The surface covered by this antibody Fv consisted of a helix, a neighbouring strand rich in aromatic side chains, and the loops around them. It belonged to a DUF7768 domain-containing protein from Lachnospiraceae, and the sequence used may represent just one domain.

Target: MKKVFISSPFRGDVECNTEKARGYSRAAYEEGCIPIAPHLLFPQFLNEDEEKERAAGIAMGLELMLDCDEVWVFGTATEGMEQEIRFAVEHGKHLWFKELPEGGAEL

Starting Fv: VH: QVQLVQSGAEVKKPGASVKVSCKAFGYTFTRSLLHWVRQAPGQGLEWVGWILPLLGITRYAQKFQGRVTMTRDTSISTAYMELSRLRSDDTAVYYCAREATGEVAGGLQYWGQGTMVTVSS VL: DIQMTQSPSSVSASVGDRVTIACQASQSISDYLNWYQQRPGKAPQLLIYKATSLQSGVPSRFSGSGSGTDFTLTINSLQPEDFATYYCQQYYSTLYTFGGGTKLEIK

Predicted structure:
């Protein structure tokens, strides 16, 4: 069964972004994949406002990505997502861009 | 709606370089891989490489490593492929192609019209 | 690089025939395989993605099968517009490769 890393926004409107990330993870499940969504997991017990804890969450998320088959990218890329995209390419992970903005010819 | 428009045909001498452009319309240029694929006359398709315009990250087929450079200008939604130290066997039609998103990911769904590059001694 | 070997290199067939084209990968690529049709003087067109899924607008007489290393494109009840060259393409690696092509000619 394929493991897929869910890359999507978290910071900003955290409540809205978390709800969207649940939907993205559900879509992976419906395609018969195992969703790996660190931003649905680590904020349960790590404080995003603490720079050391945010950095740890990012590092642990990247460790989980090494065990994924694909990286699915949703929404507009944030700084954190750009780190994930660079790491994915560096380690030979496929990038799949899902759900583009309506009418979005350019970002 | 999605359209890729490439620069015109080029005639070059061996040892020269060529730079082909590909202007994208009708999709979010920065969030899709853009590939270059070539085809010599009467021959099969040959993958050259891809660029992710968002970050400028590239991957090249081993055969072209060291001779090809792919770049982009996101302000005008345009990708470029430059091939250096040209040889006669680089004579081919060079296509740009947008990788599909969503369920069709990995597929080269939209193709430019092709750019003929002729390298003659 | 992952090498893709197509067979046969060419085939002659009549309208109404069933044609089978094979593609073999140098290593397992799971279902990360696409098929393309190219008419003379035209850019390739995507036919099949994920080894077995038909691209929108592709007639049901086309089908893809296989997983791992051995893949097949089948055309049932060949039509005049099907005379073209067919390519497989792996995307298991972030370094994509095409097969050598199979030219389908009218008998």
């Amino acid at each position: 069964m394929k493991k897929v890393f869910i890359s999507s926004p978290f910071r900003g409107d955290v409540e809205c972004n978390t709800e969207k990330a649940r939907g993205y993870s559900r879509a992976a499940y419906e395609e018969g994949c195992i969703p790996i969504a660190p931003h649905l997991l680590f904020p349960q017990f790590l404080n995003e406002d603490e720079e050391k804890e945010r950095a740890a969450g990012i590092a642990m998320g990247l460790e989980l990505m090494l065990d994924c088959d694909e990286v699915w990218v949703f929404g507009t890329a944030t700084e954190g997502m750009e780190q994930e995209i660079r790491f994915a390419v560096e380690h030979g992970k496929h990038l799949w861009f899902k759900e583009l903005p309506e009418g979005g010819a350019e970002l | 709606q999605v359209q890729l428009v490439q620069s015109g045909a080029e005639v070059k001498k061996p040892g020269a370089s060529v730079k082909v452009s590909c202007k994208a319309f009708g999709y979010t240029f920065t969030r899709s891989l853009l590939h270059w694929v070539r085809q010599a006359p009467g021959q099969g398709l040959e993958w050259v490489g891809w660029i992710l315009p968002l970050l400028g990250i590239t991957r090249y087929a081993q055969k072209f490593q060291g001779r090809v450079t792919m770049t982009r200008d996101t302000s005008i939604s345009t990708a470029y492929m430059e091939l250096s130290r040209l040889r006669s066997d680089d004579t081919a039609v060079y296509y740009c192609a947008r990788e599909a998103t969503g369920e069709v990911a990995g597929g080269l769904q939209y193709w430019g019209q092709g750019t003929m590059v002729t390298v003659s001694s | 690089d992952i090498q893709m070997t197509q067979s046969p290199s060419s085939v002659s067939a009549s309208v109404g025939d069933r044609v089978t084209i094979a593609c073999q990968a140098s290593q397992s690529i799971s279902d990360y395989l696409n098929w393309y049709q190219q008419r003379p003087g035209k850019a390739p067109q995507l036919l099949i993605y994920k080894a077995t899924s038909l691209q929108s607008g592709v007639p049901s007489r086309f089908s893809g099968s296989g997983s791992g290393t051995d893949f097949t494109l089948t055309i049932n009840s060949l039509q005049p517009e099907d005379f073209a060259t067919y390519y497989c393409q792996q995307y298991y690696s972030t370094l994509y490769t095409f097969g050598g092509g199979t030219k389908l000619e009218i008998k």

Every structure and every verdict on binding here came from computation, not from experiment. HC and LC mark the antibody's heavy and light chains, each numbered sequentially, and residues without a chain label belong to the target.

In the starting model, CDR-H2 lay against the helix from E82 to V89, CDR-H3 met the strand at W96 and F97, and CDR-L3 covered the loop between them at G92 and H94. The other light-chain loops made polar contacts with K2, E31 and E70. This design served as the first reference, a role that passed to a mutant only if it did better.

HC L34M performed on a par with the reference in silico. Neither leucine nor methionine at this CDR-H1 position kept up a contact with the target, and the change was dropped.

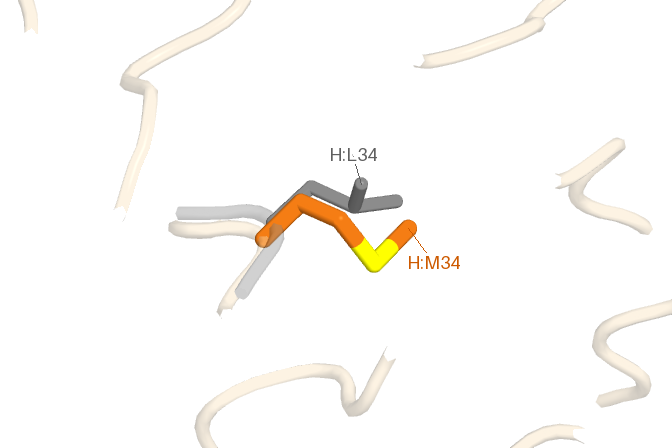
HC L34M has no target residue near enough to draw; in close-ups, old side chains are gray, new ones orange and target residues blue. These views use one predicted model apiece and draw its polar contacts as dashes; the description keeps to bonds found in a majority of the models.

HC F29M, also in CDR-H1, likewise matched the reference and was set aside. Neither the aromatic ring nor its more flexible replacement steadily engaged the target. Nearby, HC R31 lost its packing against F97, at no evident cost.

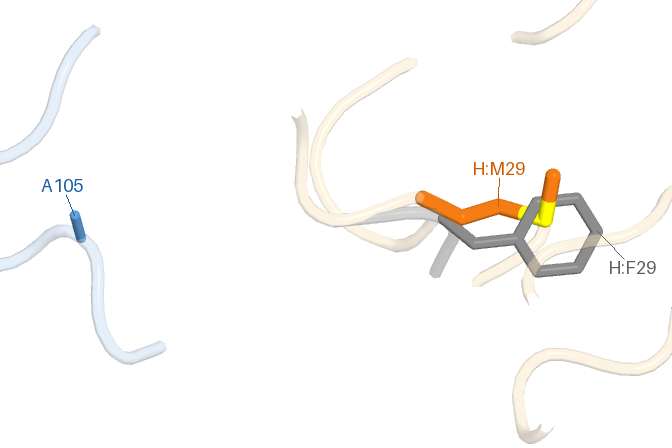
HC F29M is shown with target residue A105.

HC L55I/LC T94Q outperformed the reference in silico. In CDR-L3, threonine had only rested against G92. Glutamine kept that contact and hydrogen-bonded to the backbone of V89 and K93, probably because its longer side chain could deliver an amide to the end of the helix.

In CDR-H2, isoleucine retained leucine's contacts with E82 and R86 but lost I85. Elsewhere, HC L54 reached A77 and LC Y32 gained a hydrogen bond to K2. The glutamine's bonds were a plausible source of the gain, although neither change was tested alone. Both went into the new reference.

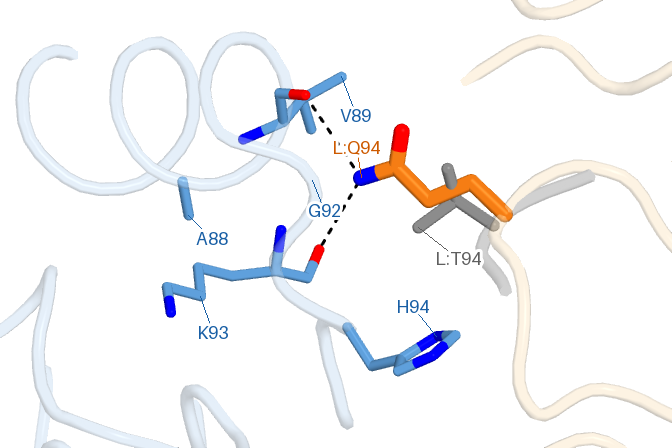
LC T94Q is shown with target residues A88, V89, G92, K93 and H94.

The CDR-H2 pair HC I57G/R59K underperformed and was discarded. Glycine removed the side chain that had leaned on V89, while lysine merely touched V89 where arginine had hydrogen-bonded to its backbone. HC I55 also lost E82, and LC Y32 lost its bond to K2. Thinner coverage of the helix may explain the decline, but the blame could not be divided between the changes.

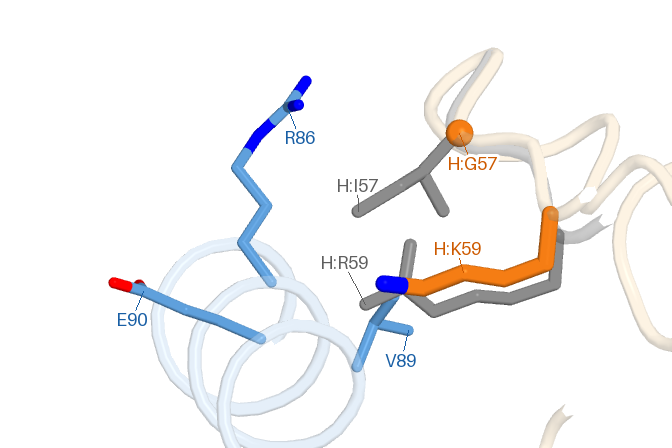
HC I57G/R59K is shown with target residues R86, V89 and E90.

HC V104I, in CDR-H3, came out level with the reference and was not kept. Neither side chain made lasting contact with the target. LC Y32 picked up H94 and LC Q94 picked up V89, with no clear benefit.

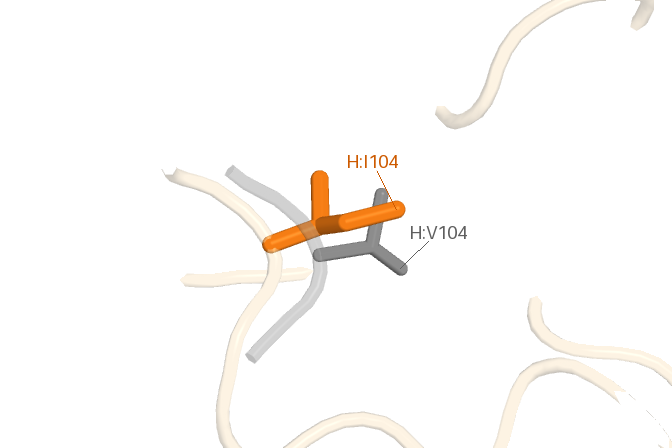
HC V104I appears without target residues, none being close enough to draw.

The CDR-H3 triple HC R98K/T101Y/G106W also tied with the reference, which stayed in place. HC position 98 remained out of contact. Tyrosine lay against E99 where threonine had met F97, and tryptophan packed against W96, which glycine had only grazed. Meanwhile, HC G102 lost its backbone hydrogen bond with F97 and HC A105 lost W96. The added aromatic bulk seemed to trade old contacts for new ones.

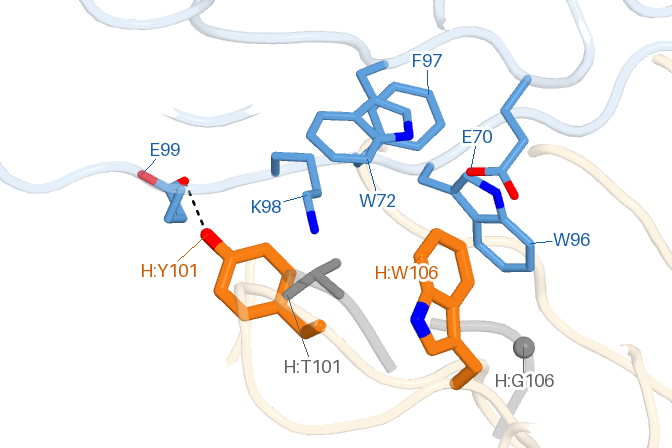
HC T101Y/G106W is shown with target residues including W96, F97, K98 and E99.

LC Y91W/Q94L underperformed by a wide margin in silico. In CDR-L3, the tyrosine had made a backbone hydrogen bond to H94 and touched W96, whereas tryptophan only rested against H94. Leucine contacted V89 and K93 but had no amide to bond with their backbone.

The losses extended to the HC I55 contact with R86, the HC G102 bond with F97 and the LC Y32 bond to K2. Hydrophobic contact appeared to be a poor substitute for hydrogen bonding along this target loop, though either change could have been responsible. Neither was retained.

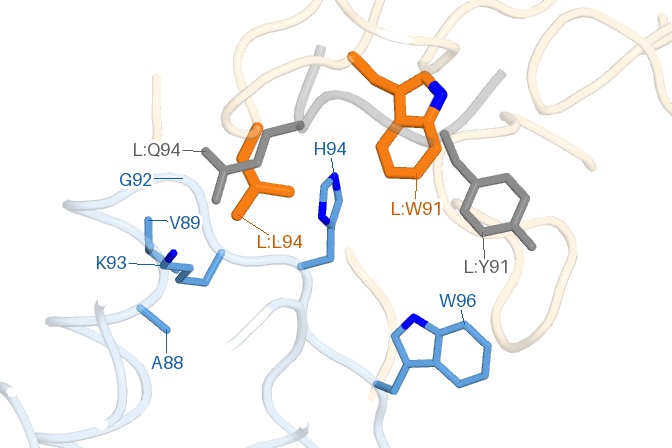
LC Y91W/Q94L is shown with target residues including V89, K93, H94 and W96.

LC L95R made no appreciable difference and was left behind. Although it sat next to LC Q94, this position held no stable target contact as leucine or arginine, which probably explains why a new charge was tolerated.

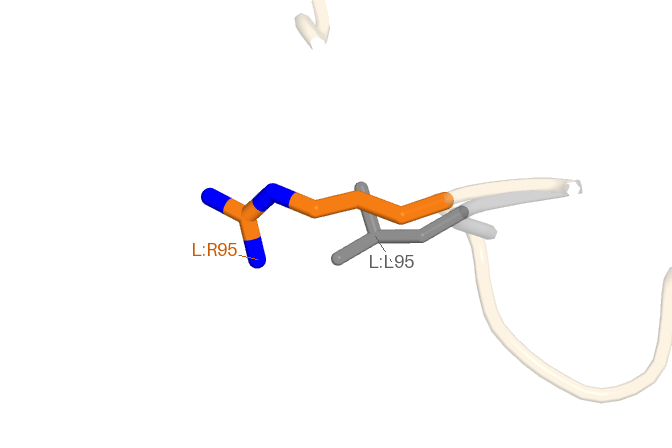
LC L95R is shown, with no target residue within drawing distance.

With HC I55L/T101D/G107P, the design underperformed the reference. Leucine regained I85 on the helix, aspartate gave up threonine's contact with F97 and only brushed W96, and proline, like glycine before it, stayed off the target.

The antibody also shifted. HC L54 reached F97, HC E103 met W96, and HC V104 formed a backbone hydrogen bond with L95, while HC A105 lost W96 and LC Y32 let go of K2. These mixed gains and losses pointed to no single cause, and the mutant was dropped.

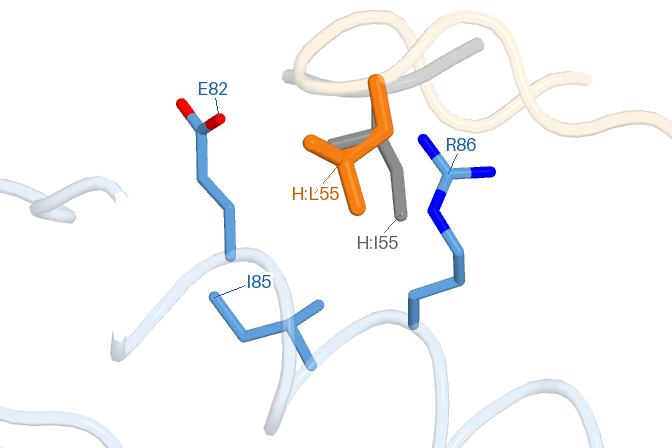
HC I55L is shown with target residues E82, I85 and R86.

The single change LC Q94K underperformed severely in silico and was rejected. Glutamine had bonded to the backbone of V89 and K93, but the lysine mutant could not be placed reliably on the target, so its contacts were unknown. Losing the amide and bringing a positive charge near K93 were both possible reasons.

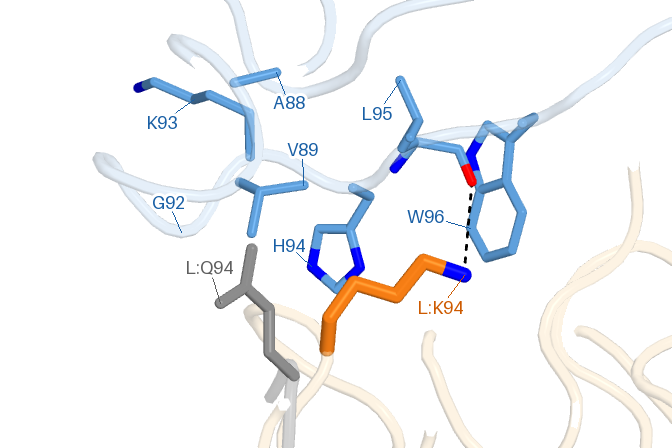
LC Q94K is shown with target residues including V89, G92, K93 and H94.

HC L34I/T101N/A105P ran even with the reference and was not adopted. HC position 34 again made no steady contact. Asparagine exchanged threonine's F97 contact for packing and a hydrogen bond with E99, and proline sat against W96 as alanine had. HC G102 gained a backbone bond to K98, while LC Y32 gained H94 but lost its bond to K2.

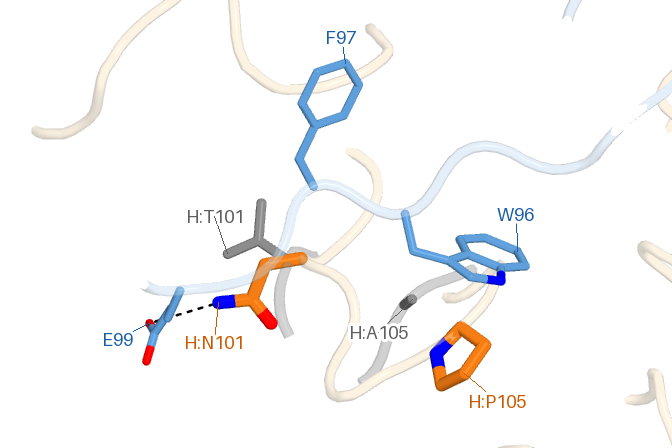
HC T101N/A105P is shown with target residues W96, F97 and E99.

On its own, HC A105P outperformed the reference in silico and was carried forward. Proline kept alanine's contact with W96. The HC G102 bond to K98 and the LC Y32 contact with H94 appeared again, this time without the loss at K2. Because proline restricts the backbone, it may have held CDR-H3 in a shape suited to the strand. Its companions in the previous mutant had apparently cancelled that benefit.

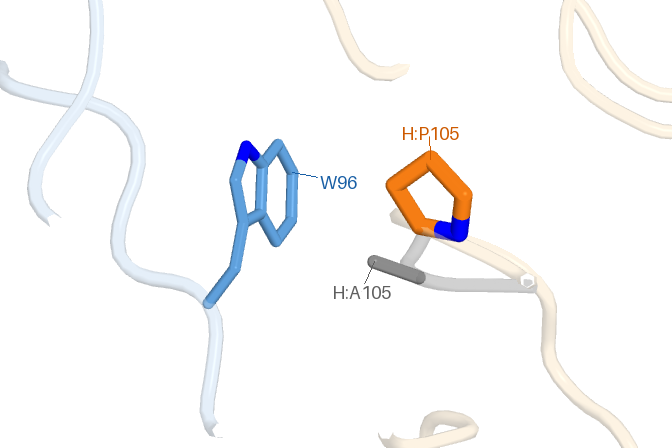
HC A105P is shown with target residue W96.

HC V104I, now beside the proline, once more left performance about unchanged. Neither valine nor isoleucine settled against the target, and the reference kept its valine.

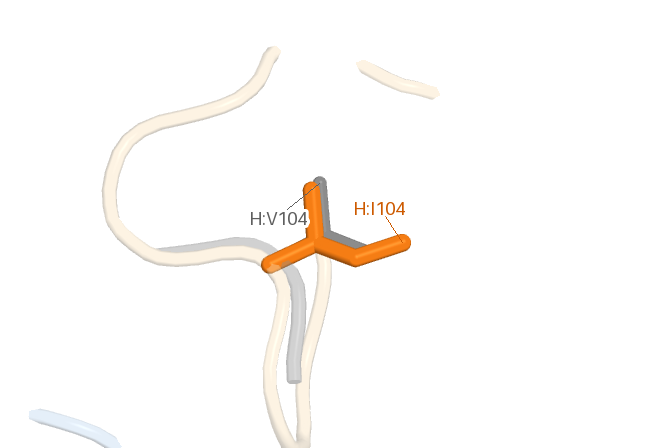
HC V104I is shown, with no target residue close enough to include.

HC T101D/V104I/G107P outperformed the reference in silico and replaced it. The antibody moved, and HC I104, at a previously idle position, formed a backbone hydrogen bond with L95 while packing against L95 and F97. Aspartate only skimmed W96 and F97, where threonine had pressed against F97, and HC position 107 remained out of contact.

In CDR-H2, HC L54 gained F97, and HC I55 gained I85 and a backbone bond to R86. In exchange, HC G102 lost its bond to K98, HC P105 left W96, and LC D31 lost its salt bridge with K2.

HC T101D/G107P had also been present in the earlier mutant that shifted and underperformed. The pair may therefore have encouraged a move that paid off only with suitable partners, here some combination of HC I55, HC I104 and HC P105.

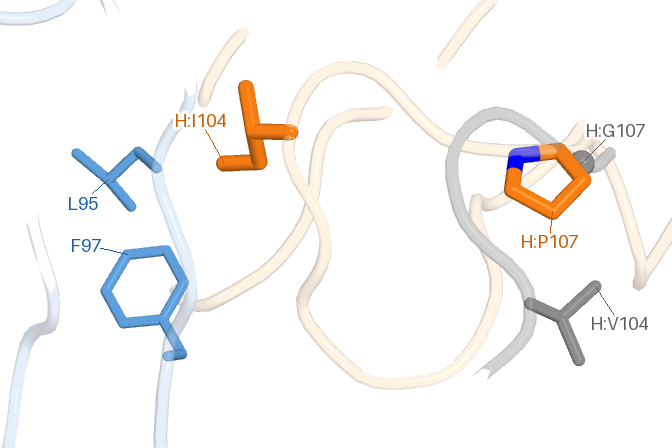
HC V104I/G107P is shown with target residues L95 and F97, with the old binder laid onto the new pose.

HC R59K/E103F underperformed this reference and was not kept. HC position 59 was by then marginal, with arginine grazing V89 and E90 and lysine grazing only V89. In CDR-H3, glutamate had hydrogen-bonded to H94 and lain against both H94 and W96, whereas phenylalanine kept only W96. LC Q94 regained G92. Depriving H94 of a polar partner seemed the likelier cause, although HC R59K had now appeared in two unsuccessful mutants and could not be cleared.

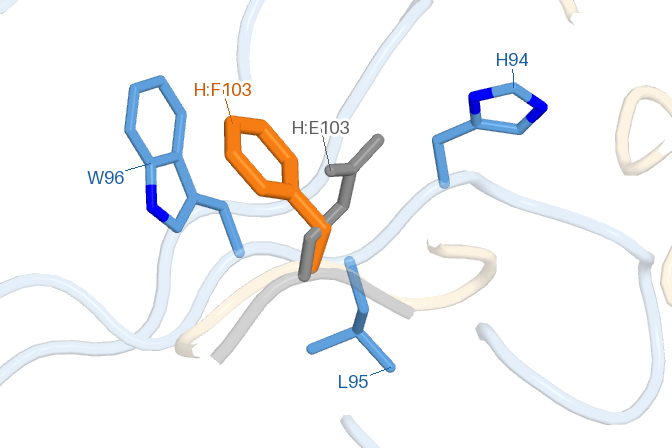
HC E103F is shown with target residues H94, L95 and W96.

HC I55L/P105G heavily underperformed in silico, leaving the reference as it was. Leucine covered E82, I85 and R86 as isoleucine had, but lacked the backbone bond to R86. Glycine scarcely reached H94, where proline had been resting. HC L54 lost A77, HC I57 gained R86, and LC Q94 moved its hydrogen bond from V89 to K93 while gaining G92. A floppier CDR-H3 and an altered fit on the helix could each have contributed.

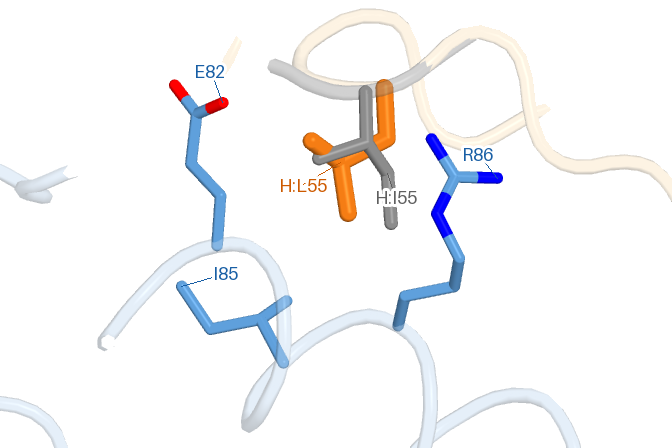
HC I55L is shown beside target residues E82, I85 and R86.

HC G102W underperformed the reference by a large margin and was discarded. The contacts did not explain this: the CDR-H3 backbone bond with F97 survived, tryptophan added packing against F97, and HC R31 gained a bond to the backbone of E99. Perhaps the loop needed glycine's small size or its access to unusual backbone angles.

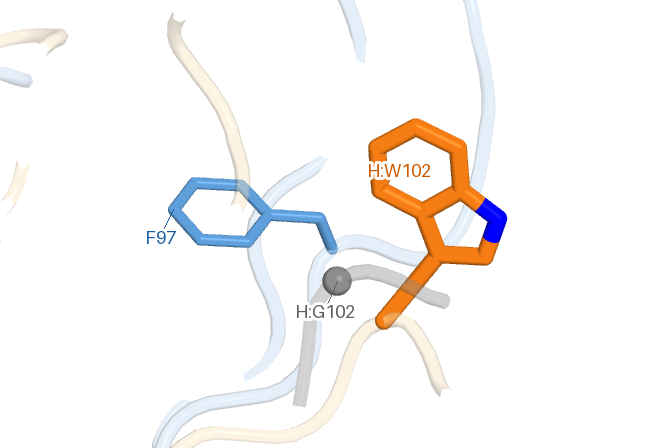
HC G102W is shown with target residue F97.

The best design overall combined HC L55I/T101D/V104I/A105P/G107P with LC T94Q. It far outperformed the starting Fv in silico, and its interface was predicted with confidence.

Final Fv: VH: QVQLVQSGAEVKKPGASVKVSCKAFGYTFTRSLLHWVRQAPGQGLEWVGWILPLIGITRYAQKFQGRVTMTRDTSISTAYMELSRLRSDDTAVYYCAREADGEIPGPLQYWGQGTMVTVSS VL: DIQMTQSPSSVSASVGDRVTIACQASQSISDYLNWYQQRPGKAPQLLIYKATSLQSGVPSRFSGSGSGTDFTLTINSLQPEDFATYYCQQYYSQLYTFGGGTKLEIK

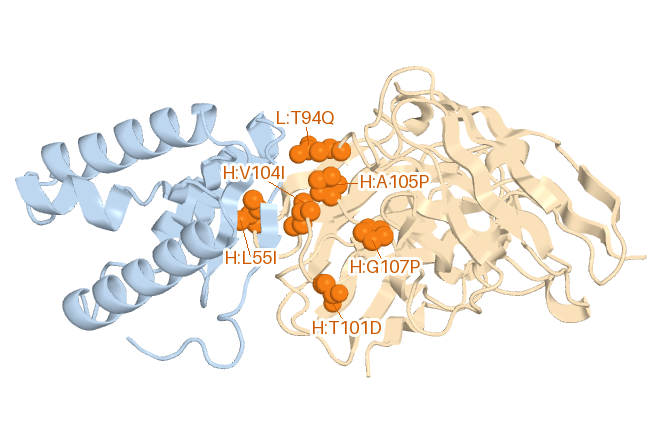
The whole final complex is shown with the target in pale blue, the binder in pale orange and the side chains that differ from the start as orange spheres.

Taken together, the predictions favored a binder that combined hydrophobic cover with hydrogen bonds to the target's backbone. On the helix, that meant nonpolar CDR-H2 side chains, with HC W50 and HC I57 over V89 and the branched HC I55 across E82, I85 and R86. Nearby, HC L54 bridged A77 and F97, and HC R31 bonded to the backbone of G75. At the end of the helix, the preferred residue was LC Q94, whose neutral amide reached the backbone of V89.

Along the strand, the models favored glycine at HC 102 and isoleucine at HC 104, pairing with the backbone of F97 and L95 respectively, plus a hydrogen-bonding glutamate at HC 103 and a rigid proline at HC 105 against H94. The isoleucine engaged only in the shifted pose that came with HC T101D/G107P, so those changes were best treated as a set. Changes at HC 29, HC 34 and LC 95 offered little.

The clearest things to avoid for predicted binding were lysine at LC 94 and tryptophan at HC 102, each costly on its own. Combined changes also argued against stripping side chains from the helix contact, loosening CDR-H3 at its HC 105 proline, or replacing the hydrogen-bonding partners of V89 and H94 with hydrophobic residues.